The target was the ribonuclease P protein component from Helicobacter.

Target sequence: MNTLKNKAEFDFVYKNGRRHYGEFFNLYVLNFSHPSLQKREFSYKEKKILSSFCNAREKFFLGLSVSKKIGNSPERNKIKRRFRAFCRQYHHLFPETIIIFMAKDGVSAMQYAQMEKEILGFLPKVAGKKSA

Starting minibinder sequence: MEEKMLRILREVVENPEKKEELARRLRRLADEDYVAFARVASYFARRPARRPSDYLVRSALKLVLAGYGLKYFTYNN

The predicted pose of the binder on its target:
């Protein structure tokens, strides 16, 4: 699984992806091979970013946004491990996809099954519909 | 339920000519409980395919995911 490397890649997904606003986390999801995305006009820089996603050997990327306000280092690492485990289990069902997990206050109280159901409920909406 | 979904997949193996019909039945169960479907599909995606029946199962799951507009990437393709 690939990880987003820099602010420009995060910003690309924030701008072009679909957004889910949950109680304990936000999710930003981009299927970078979706036909509607190919119809958009991109700057040279944006075209380079999109090309780097499309040319990757492994066509799945994750991003984690877990600010220090969420908790101490062990708590933040537990949240990150939980999301990575989700991606490892399920990324075969949504290849050519970038997912950003943005933690919110109280995320430590969320059970894995709750996160699992919420994310899996959102993903088909991104892939199965035309992009807005 | 996962058990009902596995029963349908077994029926695909036993009746390959009915794969598309059985995939539509599986899709209706996936509409009711997508988490259960995702767990079943993930299990088969993550294991190696060794027998013709394994590819039949993957093919049925791929049809269901395609109905959602999703691709299905599997171990050893």
């Amino acid at each position: 699984m690939n990880t987003l490397k820099n602010k420009a890649e995060f910003d690309f997904v924030y701008k072009n992806g679909r957004r889910h606003y949950g109680e304990f986390f936000n999710l930003y999801v981009l299927n970078f091979s979706h036909p509607s995305l190919q119809k958009r006009e991109f700057s040279y820089k944006e075209k380079k970013i999109l090309s780097s996603f499309c040319n990757a050997r492994e066509k799945f990327f994750l991003g984690l946004s877990v600010s220090k306000k969420i908790g101490n280092s062990p708590e933040r690492n537990k949240i990150k491990r939980r999301f990575r485990a989700f991606c490892r289990q399920y990324h075969h069902l949504f290849p050519e996809t970038i997912i950003i997990f943005m933690a919110k206050d109280g995320v430590s109280a969320m059970q894995y099954a709750q996160m699992e159901k919420e994310i899996l409920g959102f993903l088909p909406k991104v892939a199965g519909k035309k992009s807005a | 339920m996962e058990e009902k979904m596995l029963r349908i997949l077994r029926e695909v193996v036993e009746n390959p000519e009915k794969k598309e019909e059985l995939a539509r039945r599986l899709r209706r169960l996936a509409d009711e409980d997508y988490v259960a479907f995702a767990r079943v599909a993930s299990y088969f995606a993550r294991r190696p395919a060794r027998r013709p029946s394994d590819y039949l199962v993957r093919s049925a799951l791929k049809l269901v995911l395609a109905g959602y507009g999703l691709k299905y990437f599997t171990y050893n393709n």

All structures and binding effects described here were computed rather than measured, and only experiments could confirm them.

## Mutant 1: A41Q and K71Y

Binder A41, in helix 3, lay against target L93, while K71, in helix 4, contacted target P95 and formed a salt bridge with E96. Replacing both was strongly disfavored by the calculation, and no reliable pose emerged. Crowding near L93 or removal of the charge could have been responsible.

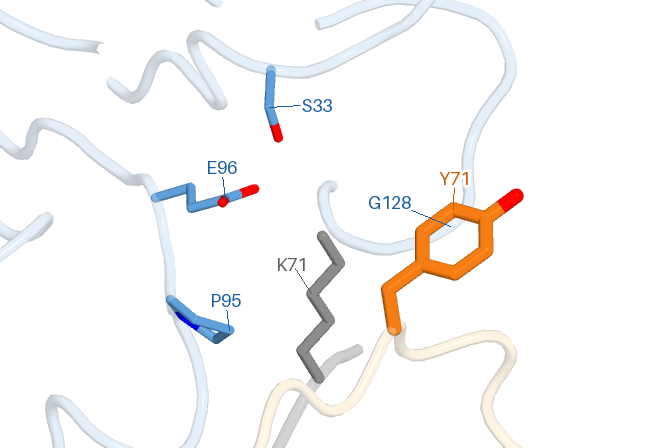
K71Y near target P95 and E96, with the old side chain gray, the new one orange and target residues blue. These views use one predicted model apiece and draw its polar contacts as dashes; the text goes by what most predictions agree on, which may be fewer bonds.

## Mutant 2: Y72N

Binder Y72 rested on target L93. With asparagine there, predicted affinity was essentially unchanged. N72 only grazed target P95 and E96, and binder K71 lost its salt bridge. However, binder F73 reached target L93 and binder T74 hydrogen-bonded to the backbone of target H92, which may have compensated.

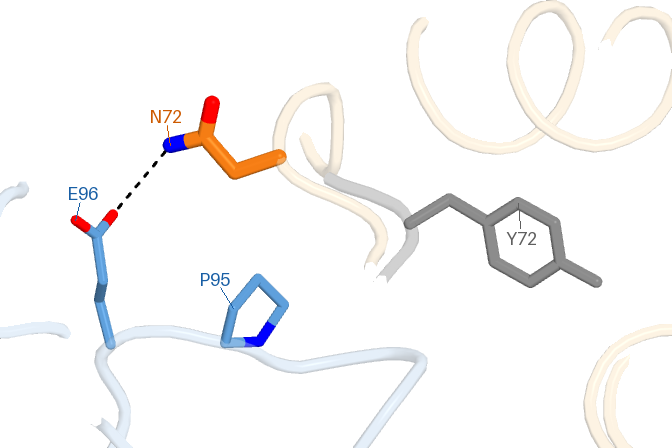
Y72N near target P95 and E96, with the old binder superimposed on the new pose.

## Mutant 3: K71R and F73M

Binder K71 paired with target E96, and F73 contacted target H92 and P95, with a backbone hydrogen bond to H92. The mutant performed comparably in silico. These interactions all persisted, probably because arginine retained the positive charge and methionine the hydrophobic character.

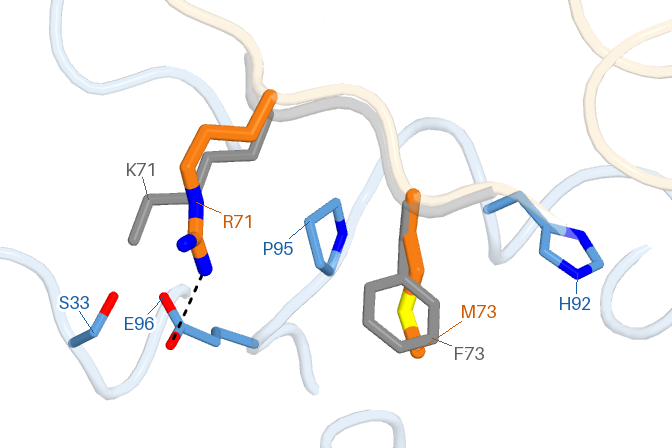
K71R and F73M beside target H92, P95 and E96.

## Mutant 4: A41M and L70I

Binder A41 touched target L93, and L70, in helix 4, met target P124 and A127. Together, the edits were expected to reduce affinity, and the complex could not be modelled with confidence. Methionine may have been too long for the space at L93, though the altered branching of isoleucine could also have mattered.

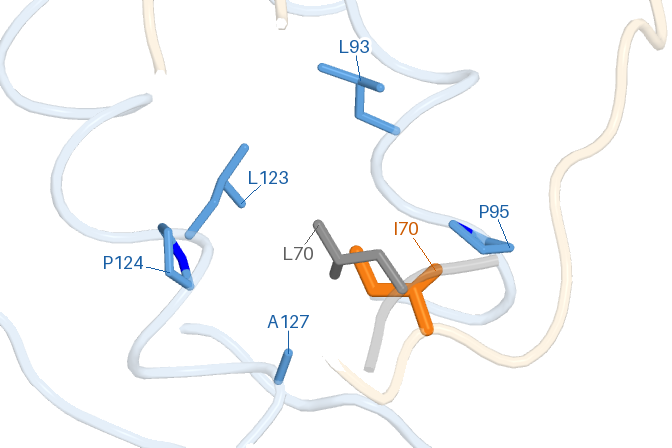
L70I near target L93, P124 and A127.

## Mutant 5: R39Y and L70F

Binder R39, in helix 3, formed a salt bridge with target E116, and L70 sat against target P124 and A127. Predicted affinity was lower for this mutant. Uncharged Y39 gave up the bridge and only brushed target Q89 and Y90, while F70 exchanged target P124 for F94. Binder Y34 also lost target L120, so several changes may have contributed.

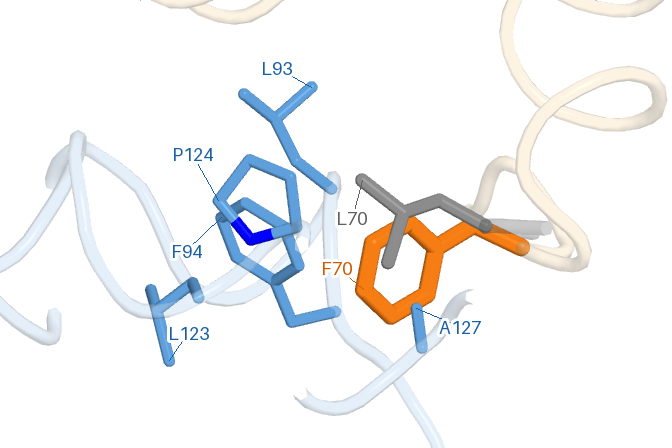
L70F among target F94, P124 and A127.

## Mutant 6: Y72L and F73Y

Binder Y72 contacted target L93, and F73 contacted target H92 and P95. The calculation had no real preference between this mutant and the running best. L72 made only marginal contact, whereas Y73 kept the packing and backbone hydrogen bond with H92. A backbone bond needs no particular side chain, which may explain some of this tolerance.

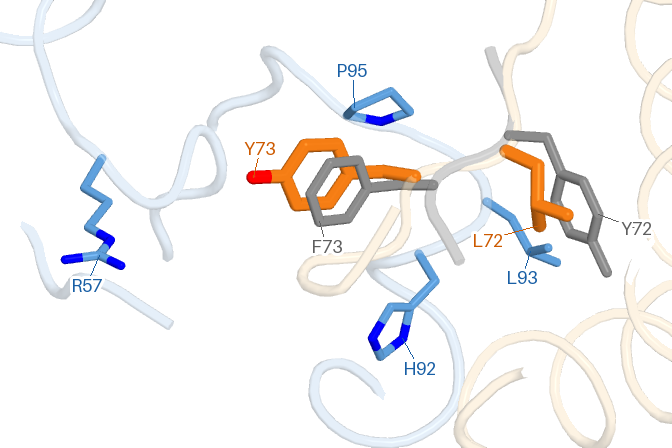
Y72L and F73Y near target H92, L93 and P95.

## Mutant 7: Y34F

Binder Y34, in helix 3, lay on target L120 and P124. The mutant outperformed the starting design in silico and became the running best. F34 kept both partners, although binder A41 loosened from target L93. Removing the hydroxyl plausibly suited this nonpolar patch, where a polar group would shed water without finding a partner.

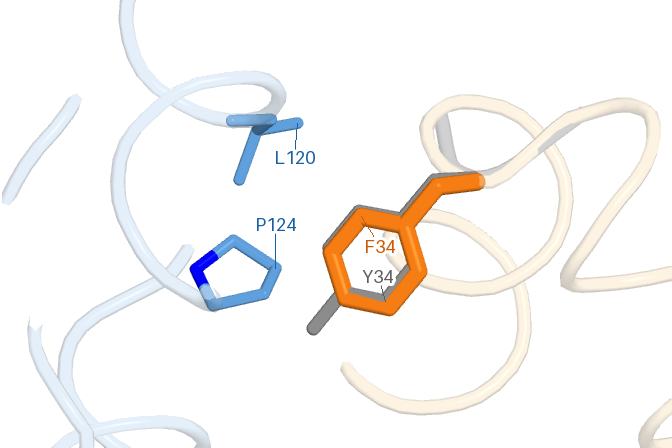
Y34F against target L120 and P124.

## Mutant 8: R46K and G69I

Binder R46, in helix 3, skimmed target R88, Q89 and H92, while G69, in helix 4, had slight contact with target A127. By the model, this mutant was less likely to bind than the running best. The pose shifted, K46 settled on target Q89, and I69 found little to hold. Despite some gains, binder K71 lost its salt bridge and Y72 left target L93, suggesting that the added bulk had displaced helix 4.

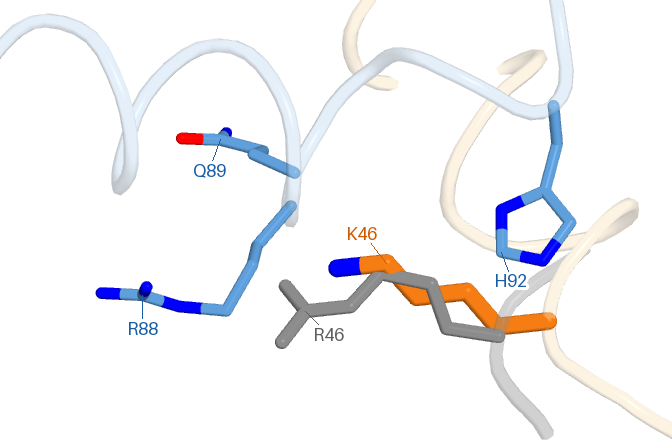
R46K beside target R88, Q89 and H92.

## Mutant 9: A41R and R46F

In the running best, binder A41 lightly touched target L93, and R46 lightly touched target R88, Q89 and H92. Predicted affinity fell sharply with these edits, and no dependable pose was found. Every enlargement of A41 had now accompanied an uncertain pose, which suggested limited room, although none was tested alone.

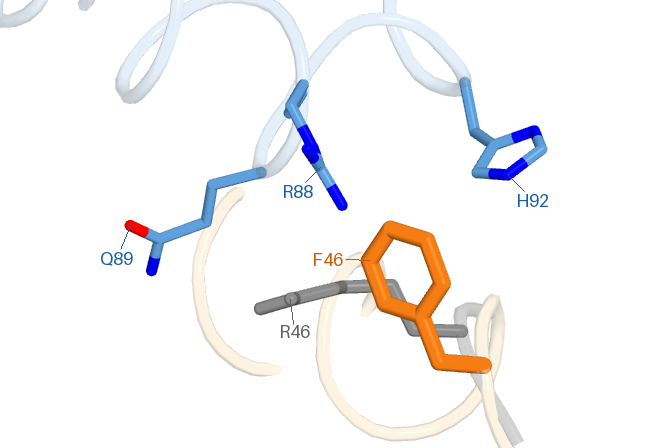
R46F near target R88, Q89 and H92.

## Mutant 10: R46K

The binder's R46, loosely associated with target R88, Q89 and H92, was changed by itself. The edit was expected to leave affinity about the same. K46 leaned on Q89 and H92, apparently an equivalent long, positive side chain. This pointed toward G69I as the source of the decline in mutant 8.

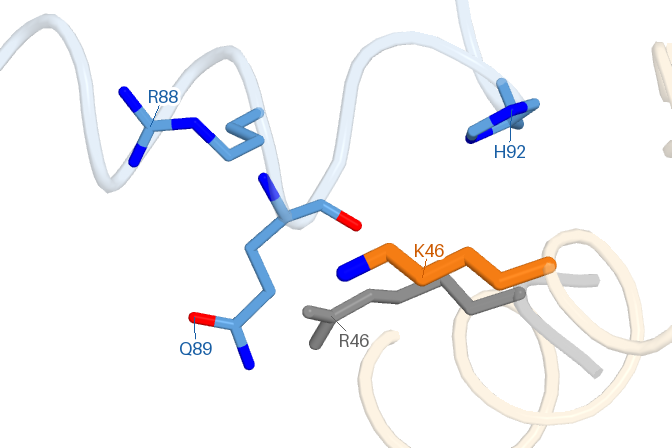
R46K alongside target R88, Q89 and H92.

## Mutant 11: R46Q and L70P

Binder R46 had glancing contacts around target Q89, and L70 rested on target A127. The mutant underperformed the running best in silico. Q46 hydrogen-bonded to the backbone of Q89, but the pose moved, P70 made little contact, and binder K71 lost its salt bridge. Proline lacks a backbone amide hydrogen and may have disturbed helix 4.

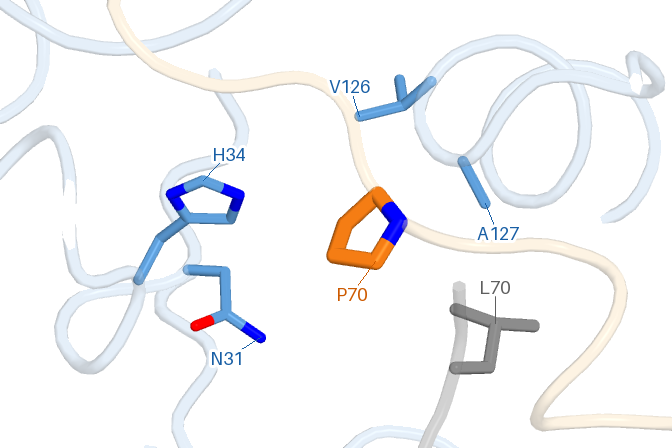
L70P near target N31 and A127, with the old binder overlaid on the new pose.

## Mutant 12: F73M and Y75Q

Binder F73 packed against target H92 and bonded to its backbone, while Y75, in the following loop, had no consistent target partner. The pair was expected to enhance affinity, and both edits joined Y34F in the running best. M73 preserved the H92 interactions and reached target P95, while Q75 remained unengaged. Flexible methionine may have fitted better, but F73M had brought no gain alongside K71R, so neither edit could be credited alone.

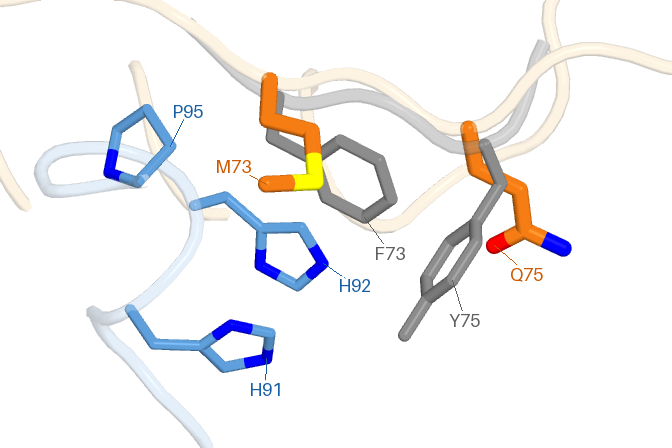
F73M and Y75Q near target H91, H92 and P95.

## Mutant 13: R46K

In the updated running best, binder R46 lay against target H92. Substituting lysine made little difference to predicted affinity. K46 kept that contact, again suggesting that either basic side chain could serve.

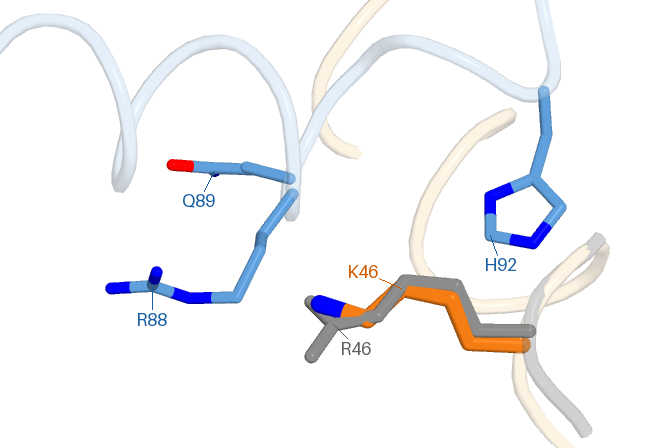
R46K next to target R88, Q89 and H92.

## Mutant 14: L70F

Binder L70 nestled among target F94, P124 and A127. Phenylalanine there was disfavored by the calculation. F70 retained F94 and P124 but traded A127 for target L123. The site was hydrophobic, so the rigid ring's shape was a likelier problem than its chemistry.

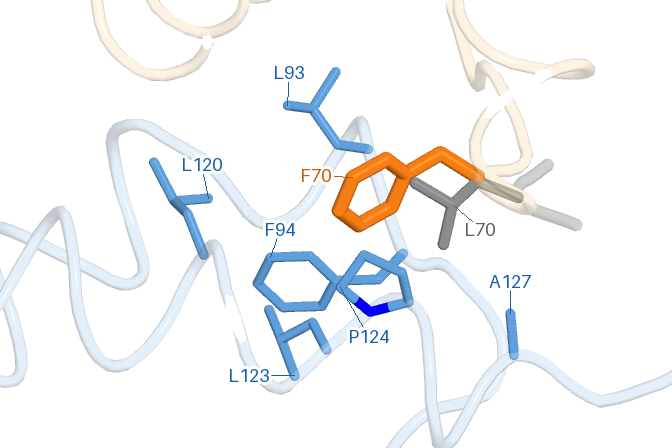
L70F among target F94, L123, P124 and A127.

## Mutant 15: R46K and G69I

Binder R46 contacted target H92, and G69 grazed target A127. With both replaced, binding was much less likely, by the model. In a shifted pose, K46 moved to target Q89 and I69 had no lasting partner. Binder S42 lost its hydrogen bond to the Q89 backbone, and binder L70 left target P124. Since R46K alone was neutral, poorly accommodated isoleucine was the probable cause.

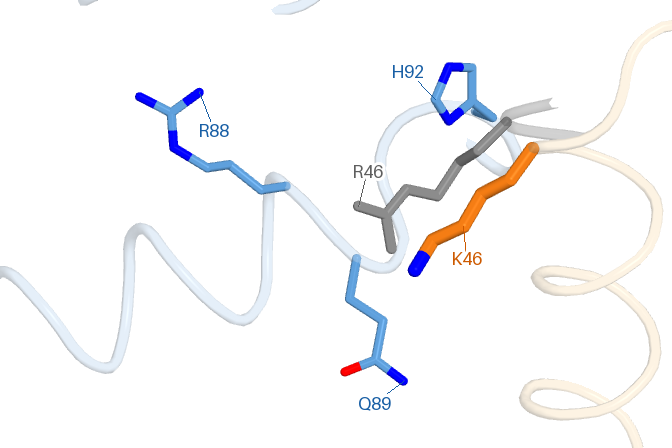
R46K in the vicinity of target R88, Q89 and H92.

## Mutant 16: R58Y and G69I

Binder R58, in helix 4, had no persistent target contact, and G69 only brushed target A127. This mutant underperformed by a wide margin in silico. Neither new side chain engaged the target, and the shifted pose lost the same contacts as mutant 15. Isoleucine again seemed to have moved the binder without finding a seat.

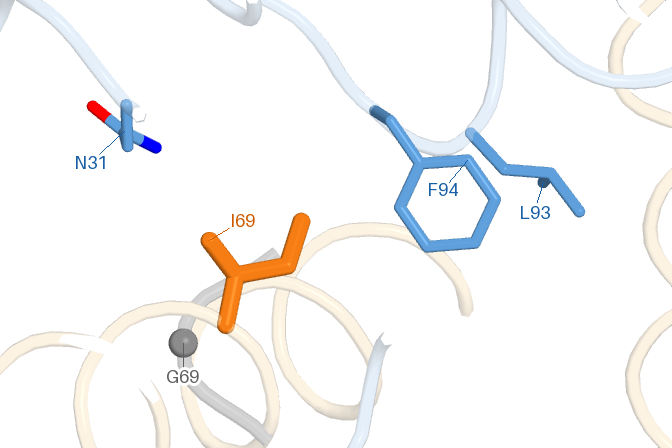
G69I near target N31, L93 and F94, with the old binder superimposed on the new pose.

## Mutant 17: A60L and G69I

Binder A60, in helix 4, made no regular target contact, and G69 lightly touched target A127. Predicted affinity was much higher, and this mutant became the running best.

The pose shifted again, but I69 now sat on target P124 and A127. Binder Y68 and Y72 also reached P124, and binder F34 gained target F94, while the S42 hydrogen bond and the L70 contact with P124 were lost. L60 stayed clear of the target and may have adjusted the binder's own packing so that isoleucine could fit. A60L was never tested alone, so the gain belonged to the pair.

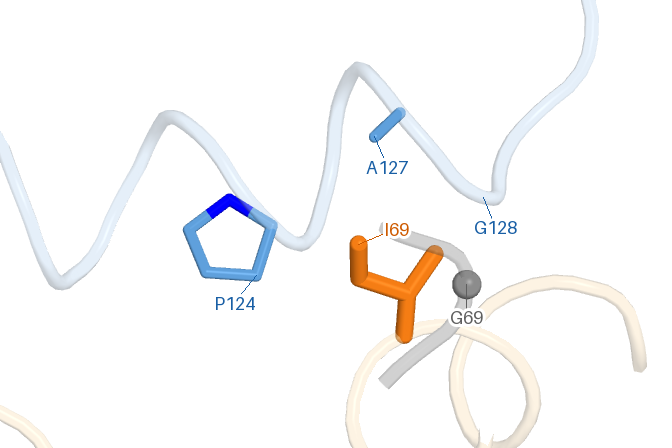
G69I beside target P124, A127 and G128.

## What the predictions favored

The best design overall was mutant 17, which carried Y34F, A60L, G69I, F73M and Y75Q. It far outperformed the starting design in silico, with a confidently modelled interface.

Final sequence: MEEKMLRILREVVENPEKKEELARRLRRLADEDFVAFARVASYFARRPARRPSDYLVRSLLKLVLAGYILKYMTQNN

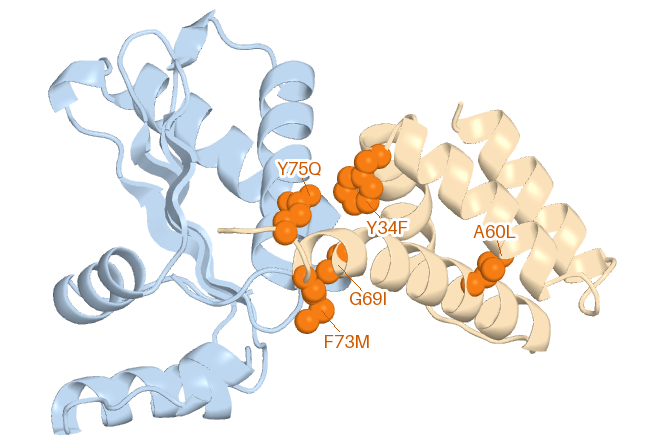
The final complex, with the target pale blue, the binder pale orange and side chains differing from the start as orange spheres.

The predictions favored hydrophobic coverage of the target's helical surface. In binder helix 3, phenylalanine at 34 covered target F94, L120 and P124, while V35 and A38 also met L120. Small residues, A41, S42 and A45, fitted against target L93, Q89, Y90 and H92. Binder R39 supplied a positive partner for target E116, and position 46 accepted arginine or lysine.

In binder helix 4, L65 contacted target L93, and Y68, I69 and Y72 gathered around target P124. M73 ended up at target G128, and the earlier bonds to target H92 and E96 were absent from this pose. Positions 72 and 73 had tolerated several side chains before the shift.

The calculations argued against a hydroxyl at binder position 34 and phenylalanine at 70. Less certainly, because the edits came in pairs, they disfavored enlarging A41, removing the charge at 39 or placing proline at 70. Isoleucine at 69 was favored only together with leucine at 60, in a pose that seated it on target P124 and A127.